The binder covered a mixed surface on the protein component of ribonuclease P from Capnocytophaga canimorsus. There a helix and the neighbouring strands exposed hydrophobic side chains, bordered by loops and helical turns rich in lysine and arginine. The starting design, a 64-residue minibinder, met this surface with parts of all three of its helices.

Target sequence: MKTTDKAFGFPKSEKICSRKQIERLFTQGKKIQLFPLTLVYCSMNDFEQEVHFKVLMSVPKRNFKKAVHRNRIKRLMRENYRLQKQILEQIPDKYGFAFIFQGREMPDFKFVSERMKACFEKFIQEVS

Starting binder: PPDSVDDMPEALFNFYSNKEKYSLNVRRKAARIRKRFLDAYFGGTLTEEFVDQLLAELEEAKAE

The predicted pose of the binder on its target:
């Protein structure tokens, strides 16, 4: 099931689906670590990326054995991204992001919200 | 898409963040593991068992 809204949606065009972009993100990405989140980012200006930002959400299986728990965390991360991505509107360049949840306890919405916002604020400082 | 893909992004990022401490042979093995992961992911054949296998291979390569 996917949640899609035009104003606050997380459309398919904003999900990373290019092999070359994913490889660049893994091999050349810079990281911001604000427990329980790691944000990996990499410039994508040289790709034909129609949107400014593309995102991958990851929840490692070693910390959460049950798929239902990992999917709930991914949903919390997607919901927070959807609501917060406007903070990035000031950034002129194109970027790819990966958010990796590295906590071992189930988070709530507010905790993810606070940590994701802090990740984006630091990202803005680093690329501005 | 399978949830098992989730472990591989963390493992690959951690490997490449520390790539300087690994030999060329280890880095070549990691690149082949990355390619196999991406081939399966984009080919729609990725399974949790396959990701677990790739993660084990990566850890073995890092220990060499």
């Amino acid at each position: 099931m996917k949640t899609t809204d035009k104003a606050f949606g997380f459309p398919k065009s904003e999900k990373i689906c290019s092999r070359k972009q994913i490889e660049r993100l893994f091999t050349q990405g810079k990281k911001i670590q604000l427990f329980p989140l790691t944000l990996v980012y990499c410039s994508m200006n040289d790709f034909e990326q129609e949107v400014h930002f593309k995102v991958l959400m990851s929840v490692p299986k070693r910390n959460f054995k049950k798929a239902v728990h990992r999917n709930r965390i991914k949903r919390l991360m997607r919901e927070n991204y959807r609501l917060q991505k406007q903070i990035l509107e000031q950034i002129p360049d194109k970027y790819g992001f990966a958010f990796i949840f590295q906590g071992r306890e189930m988070p709530d919405f507010k905790f993810v919200s606070e940590r994701m916002k802090a990740c984006f604020e630091k990202f803005i400082q680093e690329v501005s | 898409p399978p949830d098992s893909v989730d472990d591989m992004p963390e493992a690959l990022f951690n490997f490449y963040s520390n790539k300087e401490k690994y030999s060329l042979n280890v880095r070549r093995k990691a690149a082949r593991i990355r390619k196999r992961f991406l081939d399966a992911y984009f080919g729609g054949t990725l399974t949790e068992e396959f990701v677990d296998q790739l993660l084990a291979e990566l850890e073995e390569a890092k220990a060499e």

All structures and effects described here came from computation, and none was checked by experiment. Each mutant was built on, and compared with, the current lead, initially the starting design.

## Position 27

The first swap, R27→Q, removed a positive charge from the binder's second helix, where the arginine had no lasting contact with the target. It was predicted to be neutral and was not kept. Glutamine also stayed clear of the target, which probably explains the indifference, although binder D3 picked up a contact with target A67.

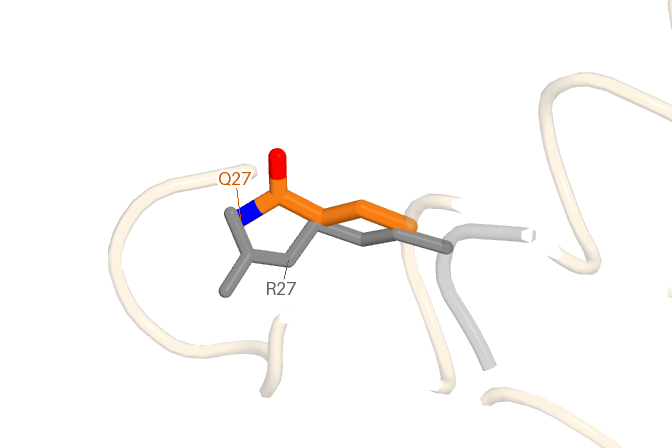
R27→Q, with no target residue near enough to draw; close-ups show the old side chain in gray, the new one in orange and target residues in blue. Only one of the repeated predictions is pictured each time, with dashes for its possible hydrogen bonds; some don't hold up in repeat predictions, and the text doesn't count them.

## Position 43

G43→A added a methyl group to the same helix, at a glycine that did not engage the target. By the model, the mutant was about as likely to bind, so the lead stood. Alanine generally suits a helix better than glycine, but it reached nothing on the target here.

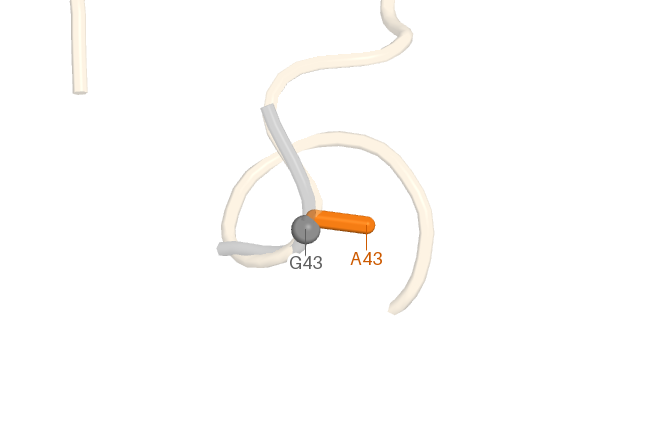
G43→A, with no target residue within drawing distance.

## Position 52

In the binder's third helix, D52 formed a salt bridge with target K61. The swap D52→N was predicted to boost binding, and this mutant became the current lead. Asparagine made no persistent target contact. Elsewhere, binder S17 gained a hydrogen bond to target K31, while binder F42 lost touch with target S18. The bridge was evidently dispensable, but these contacts do not clearly explain the gain.

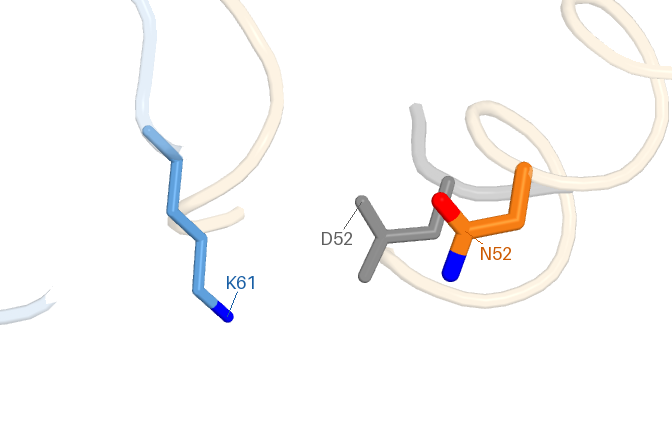
D52→N beside target K61.

## Position 9

P9→M replaced a proline in the binder's first helix that rested against target F26. The mutant was expected to be a stronger binder and took over as lead, carrying N52 with it. Methionine still lay against F26, and binder D3 and F42 recovered contacts with target R70 and S18, respectively. A flexible hydrophobic side chain may have fitted the ring better, or restoring a backbone NH may have steadied the helix.

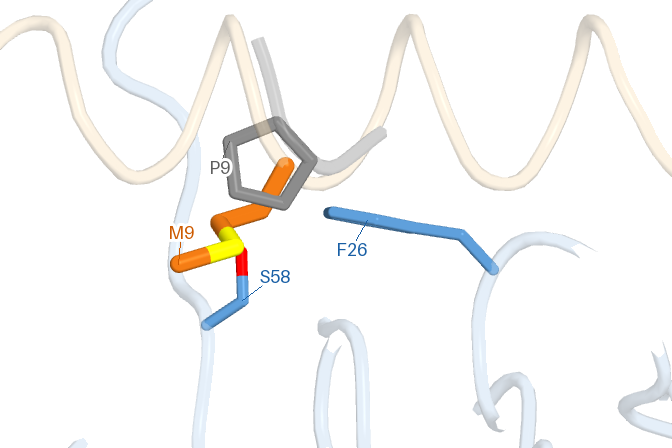
P9→M with target F26 and S58.

## Position 6

Binder D6, early in the first helix, lay against target S58 and V59, made backbone-mediated hydrogen bonds with both, and formed a salt bridge with target K74. D6→P was predicted to leave binding essentially unchanged and was not adopted. Proline retained only the packing against V59. Its compact ring is often comfortable near the start of a helix, which may have offset the lost polar contacts.

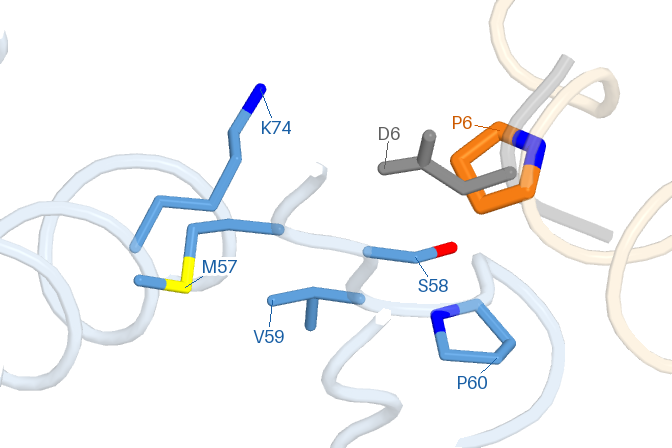
D6→P near target S58, V59 and K74.

## Position 16

Further along the first helix, binder Y16 covered target F26 and T27. Y16→L was predicted to diminish binding, so tyrosine stayed. Leucine touched the same residues and also target G29, and binder F37 came into contact with target F26. The contacts alone therefore do not account for the loss; perhaps a broad aromatic ring covered this patch better than a branched aliphatic group.

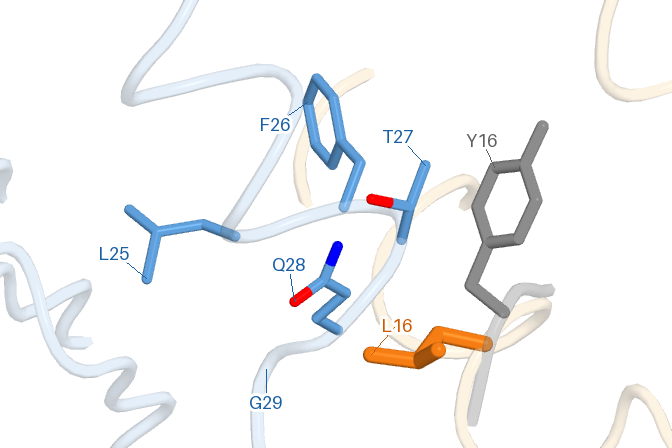
Y16→L against target F26, T27 and G29.

## Position 42

F42→E put a carboxylate in the binder's second helix, where a phenyl ring had nestled against target C17, S18, R19 and I22. The model made this mutant less likely to bind, and it was set aside. Glutamate touched only R19, without forming a salt bridge. Binder Y41 reached target I22, but binder D3 lost its packing on target R70 and binder D7 its hydrogen bond to the target R62 backbone. The site seemed to need a ring's nonpolar surface more than a complementary charge.

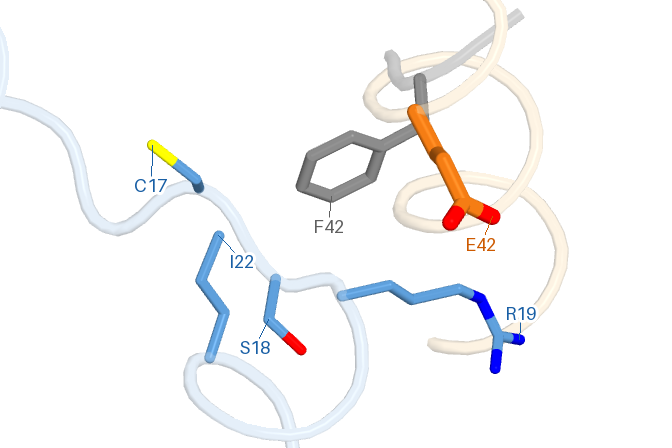
F42→E with target C17, S18, R19 and I22.

## Position 13

In the current lead, F13 of the first helix sat among the target's hydrophobic L25, F26, V40, A98 and I100. F13→H was predicted to be strongly deleterious and was dropped. Histidine kept only V40 from that cluster and leaned against target K31. Binder S17 lost its contacts with K31, and binder D6 its backbone hydrogen bond to target S58. The smaller, more polar ring probably filled the hydrophobic site poorly, unsettling the helix on either side.

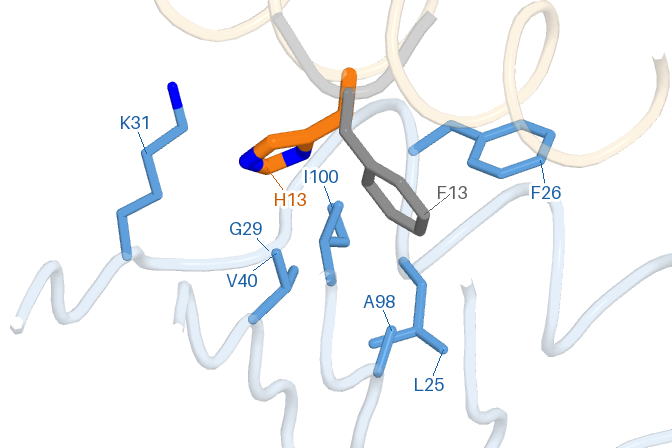
F13→H among target L25, F26, K31, V40, A98 and I100.

## Position 10

E10→R reversed a charge in the binder's first helix. The glutamate had touched target P60 and I100, formed a salt bridge with target R62 and hydrogen-bonded to target Q102. The swap was predicted to be neutral, leaving the lead in place. Arginine preserved the packing and the hydrogen bond while bringing its positive charge close to R62, suggesting that the salt bridge contributed little.

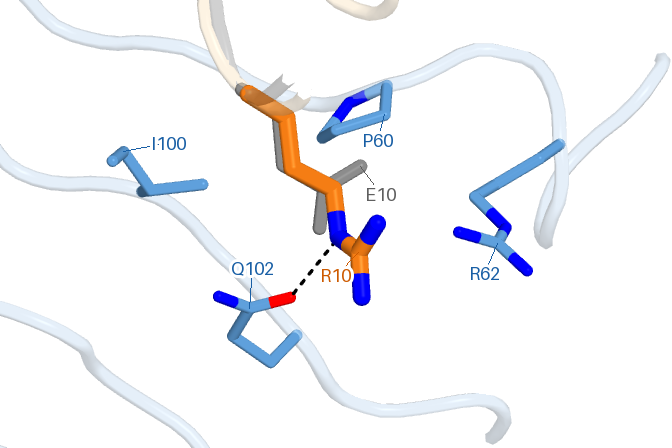
E10→R with target P60, R62, I100 and Q102.

## Position 9 again

M9→I tested a branched side chain where the binder's methionine met target F26. Binding was predicted to be much the same, and methionine was retained. Isoleucine touched F26 and also target L56, while binder S17 stopped packing against target K31. Either hydrophobic residue apparently served, consistent with the earlier gain coming from a better nonpolar fit or simply from removing proline.

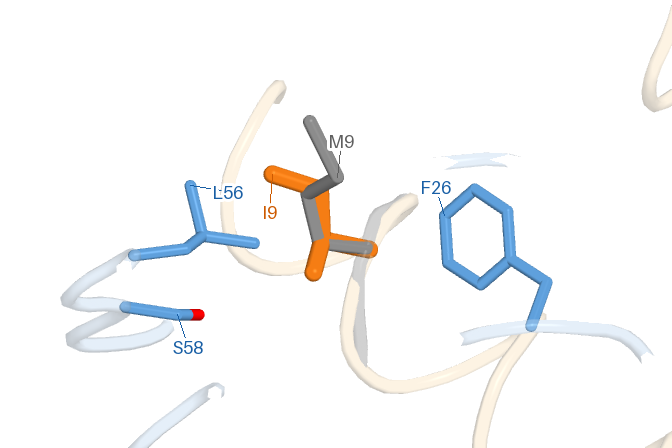
M9→I near target F26, L56 and S58.

## Position 34

R34, in the binder's second helix, stretched across target E23, F26 and T27 and formed a salt bridge with E23. With R34→M, the mutant was expected to be neither a stronger nor a weaker binder, and it was not carried forward. Methionine gave up the bridge but lay along the same residues, so the long aliphatic portion of arginine may have been its useful part.

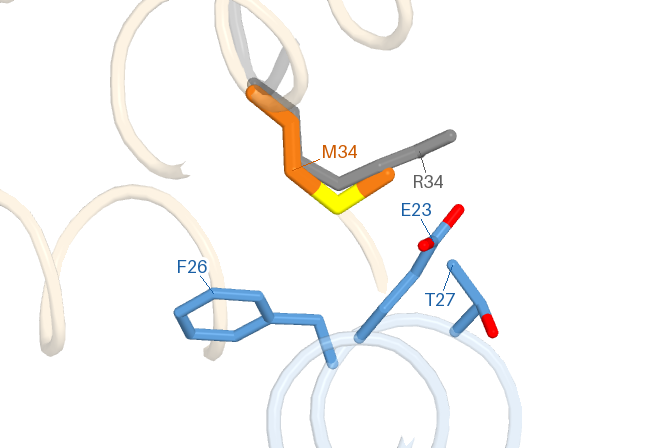
R34→M across target E23, F26 and T27.

## Position 3

Near the binder's N-terminus, D3 touched target K61 and R70 and paired its charge with R70. D3→G had no appreciable predicted effect on binding, and the lead was unchanged. Glycine only grazed those residues. A salt bridge at the rim of the interface, probably well solvated, seemed to be worth little.

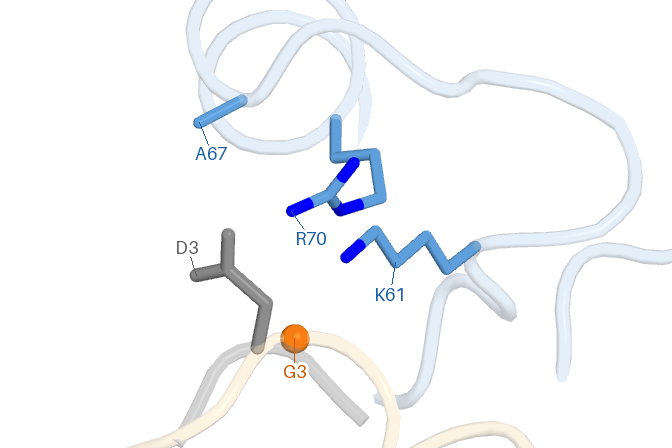
D3→G near target K61, A67 and R70.

## Position 42 again

F42→Y added a hydroxyl to the binder ring that covered target C17, S18, R19 and I22. The model rated this mutant about equally likely to bind, so phenylalanine remained. Tyrosine kept all that packing and added a hydrogen bond to the C17 backbone. Taken with the glutamate result, this suggested that the ring mattered and the hydroxyl was optional.

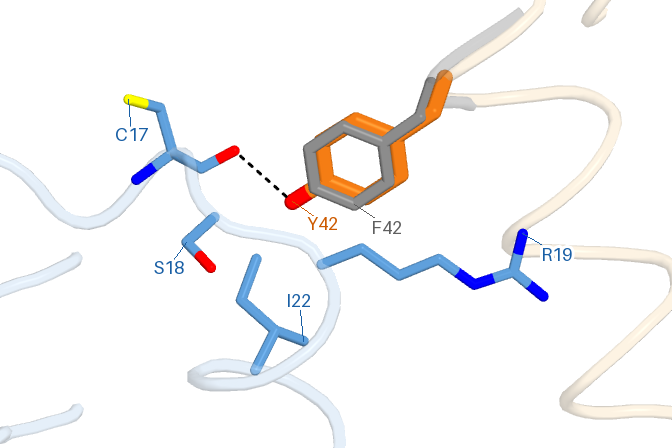
F42→Y with target C17, S18, R19 and I22.

## Position 10 again

E10→V shortened the binder side chain that touched target P60 and I100 and made polar contacts with target R62 and Q102. It was predicted to be neutral and was not taken up. Valine kept only the P60 and I100 packing, while binder D6 exchanged its backbone hydrogen bond to target S58 for another hydrogen bond to that residue. Glutamate, arginine and valine all shared this packing, so it may have been all the position required.

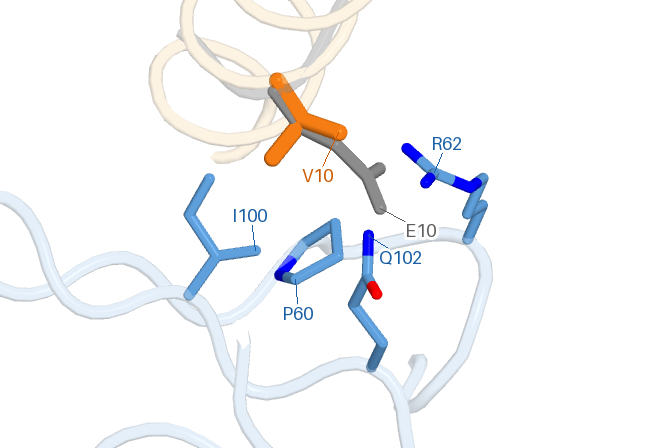
E10→V with target P60, R62, I100 and Q102.

## Position 6 again

D6→T replaced the binder aspartate that engaged target S58, V59 and K74. The mutant was expected to be a weaker binder, and the lead held. Threonine hydrogen-bonded to the backbone of target V59 and K61 and touched V59 and P60, but left S58 and K74. Binder D7 shifted its packing from target P60 to R62, and binder E10 lost target I100. Since proline had also given up S58 and K74 without penalty, this disturbance of the neighbours was the likelier cause.

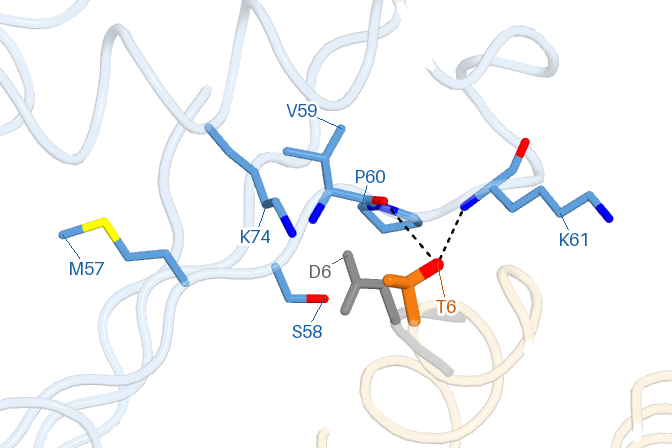
D6→T near target S58, V59, P60, K61 and K74.

## Position 12

L12→V trimmed a first-helix leucine that rested on target F26. The model predicted little change in binding, and leucine was kept. Valine still reached F26, and binder F37 joined it there, perhaps making up for the smaller side chain.

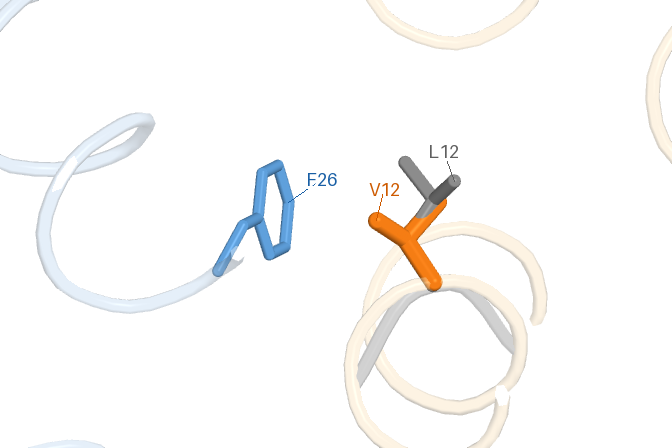
L12→V beside target F26.

## Another swap at position 6

D6→L introduced a bulky hydrophobic residue where the binder's aspartate had hydrogen-bonded to target S58 and V59 and paired with target K74. It was predicted to diminish binding sharply and was discarded. Leucine touched only S58. Binder D3 took over the K74 salt bridge, but binder D7 lost its packing on target P60 and its hydrogen bond to the R62 backbone, and binder E10 lost its bond to target Q102. Like threonine, and unlike proline, leucine apparently shifted its neighbours against the target loop.

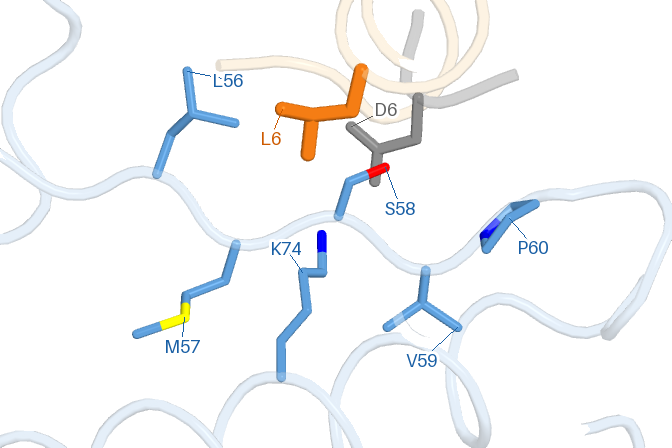
D6→L near target S58, V59, P60 and K74.

## What this surface asks of a binder

The best design carried D52→N and P9→M. It was expected to be a much stronger binder than the starting design, and its interface was modelled with confidence.

Final binder: PPDSVDDMMEALFNFYSNKEKYSLNVRRKAARIRKRFLDAYFGGTLTEEFVNQLLAELEEAKAE

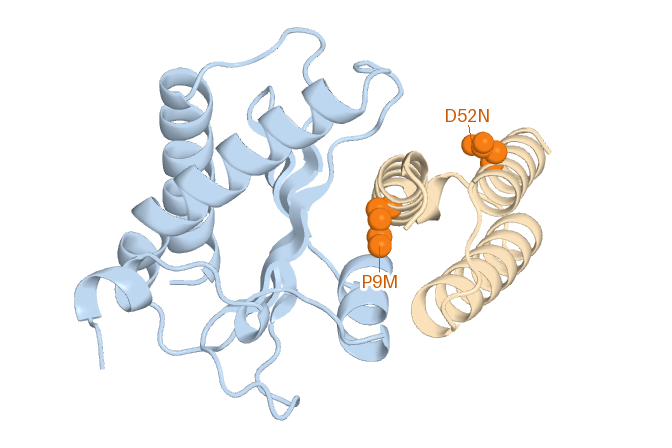
The final complex, with the target in pale blue, the binder in pale orange and the side chains that differ from the start as orange spheres.

The predictions favor aromatic residues at the heart of the interface: phenylalanine at binder position 13 in the hydrophobic site around target V40 and I100, tyrosine at 16 over target F26 and T27, and phenylalanine or tyrosine at 42 against target C17 to I22. Target F26 also suits nonpolar neighbours, namely methionine or isoleucine at binder position 9 and leucine or valine at 12. At binder position 6, the model prefers aspartate or proline, which appear to let the helix sit closely against the target's V59 to R62 loop.

Charge pairing counted for less than this basic surface might suggest. The salt bridges from binder positions 3, 10 and 34 could each be removed without predicted cost, and asparagine was favored over aspartate at 52. The predictions argue against histidine at 13, leucine at 16, glutamate at 42, proline at 9, and threonine or especially leucine at 6.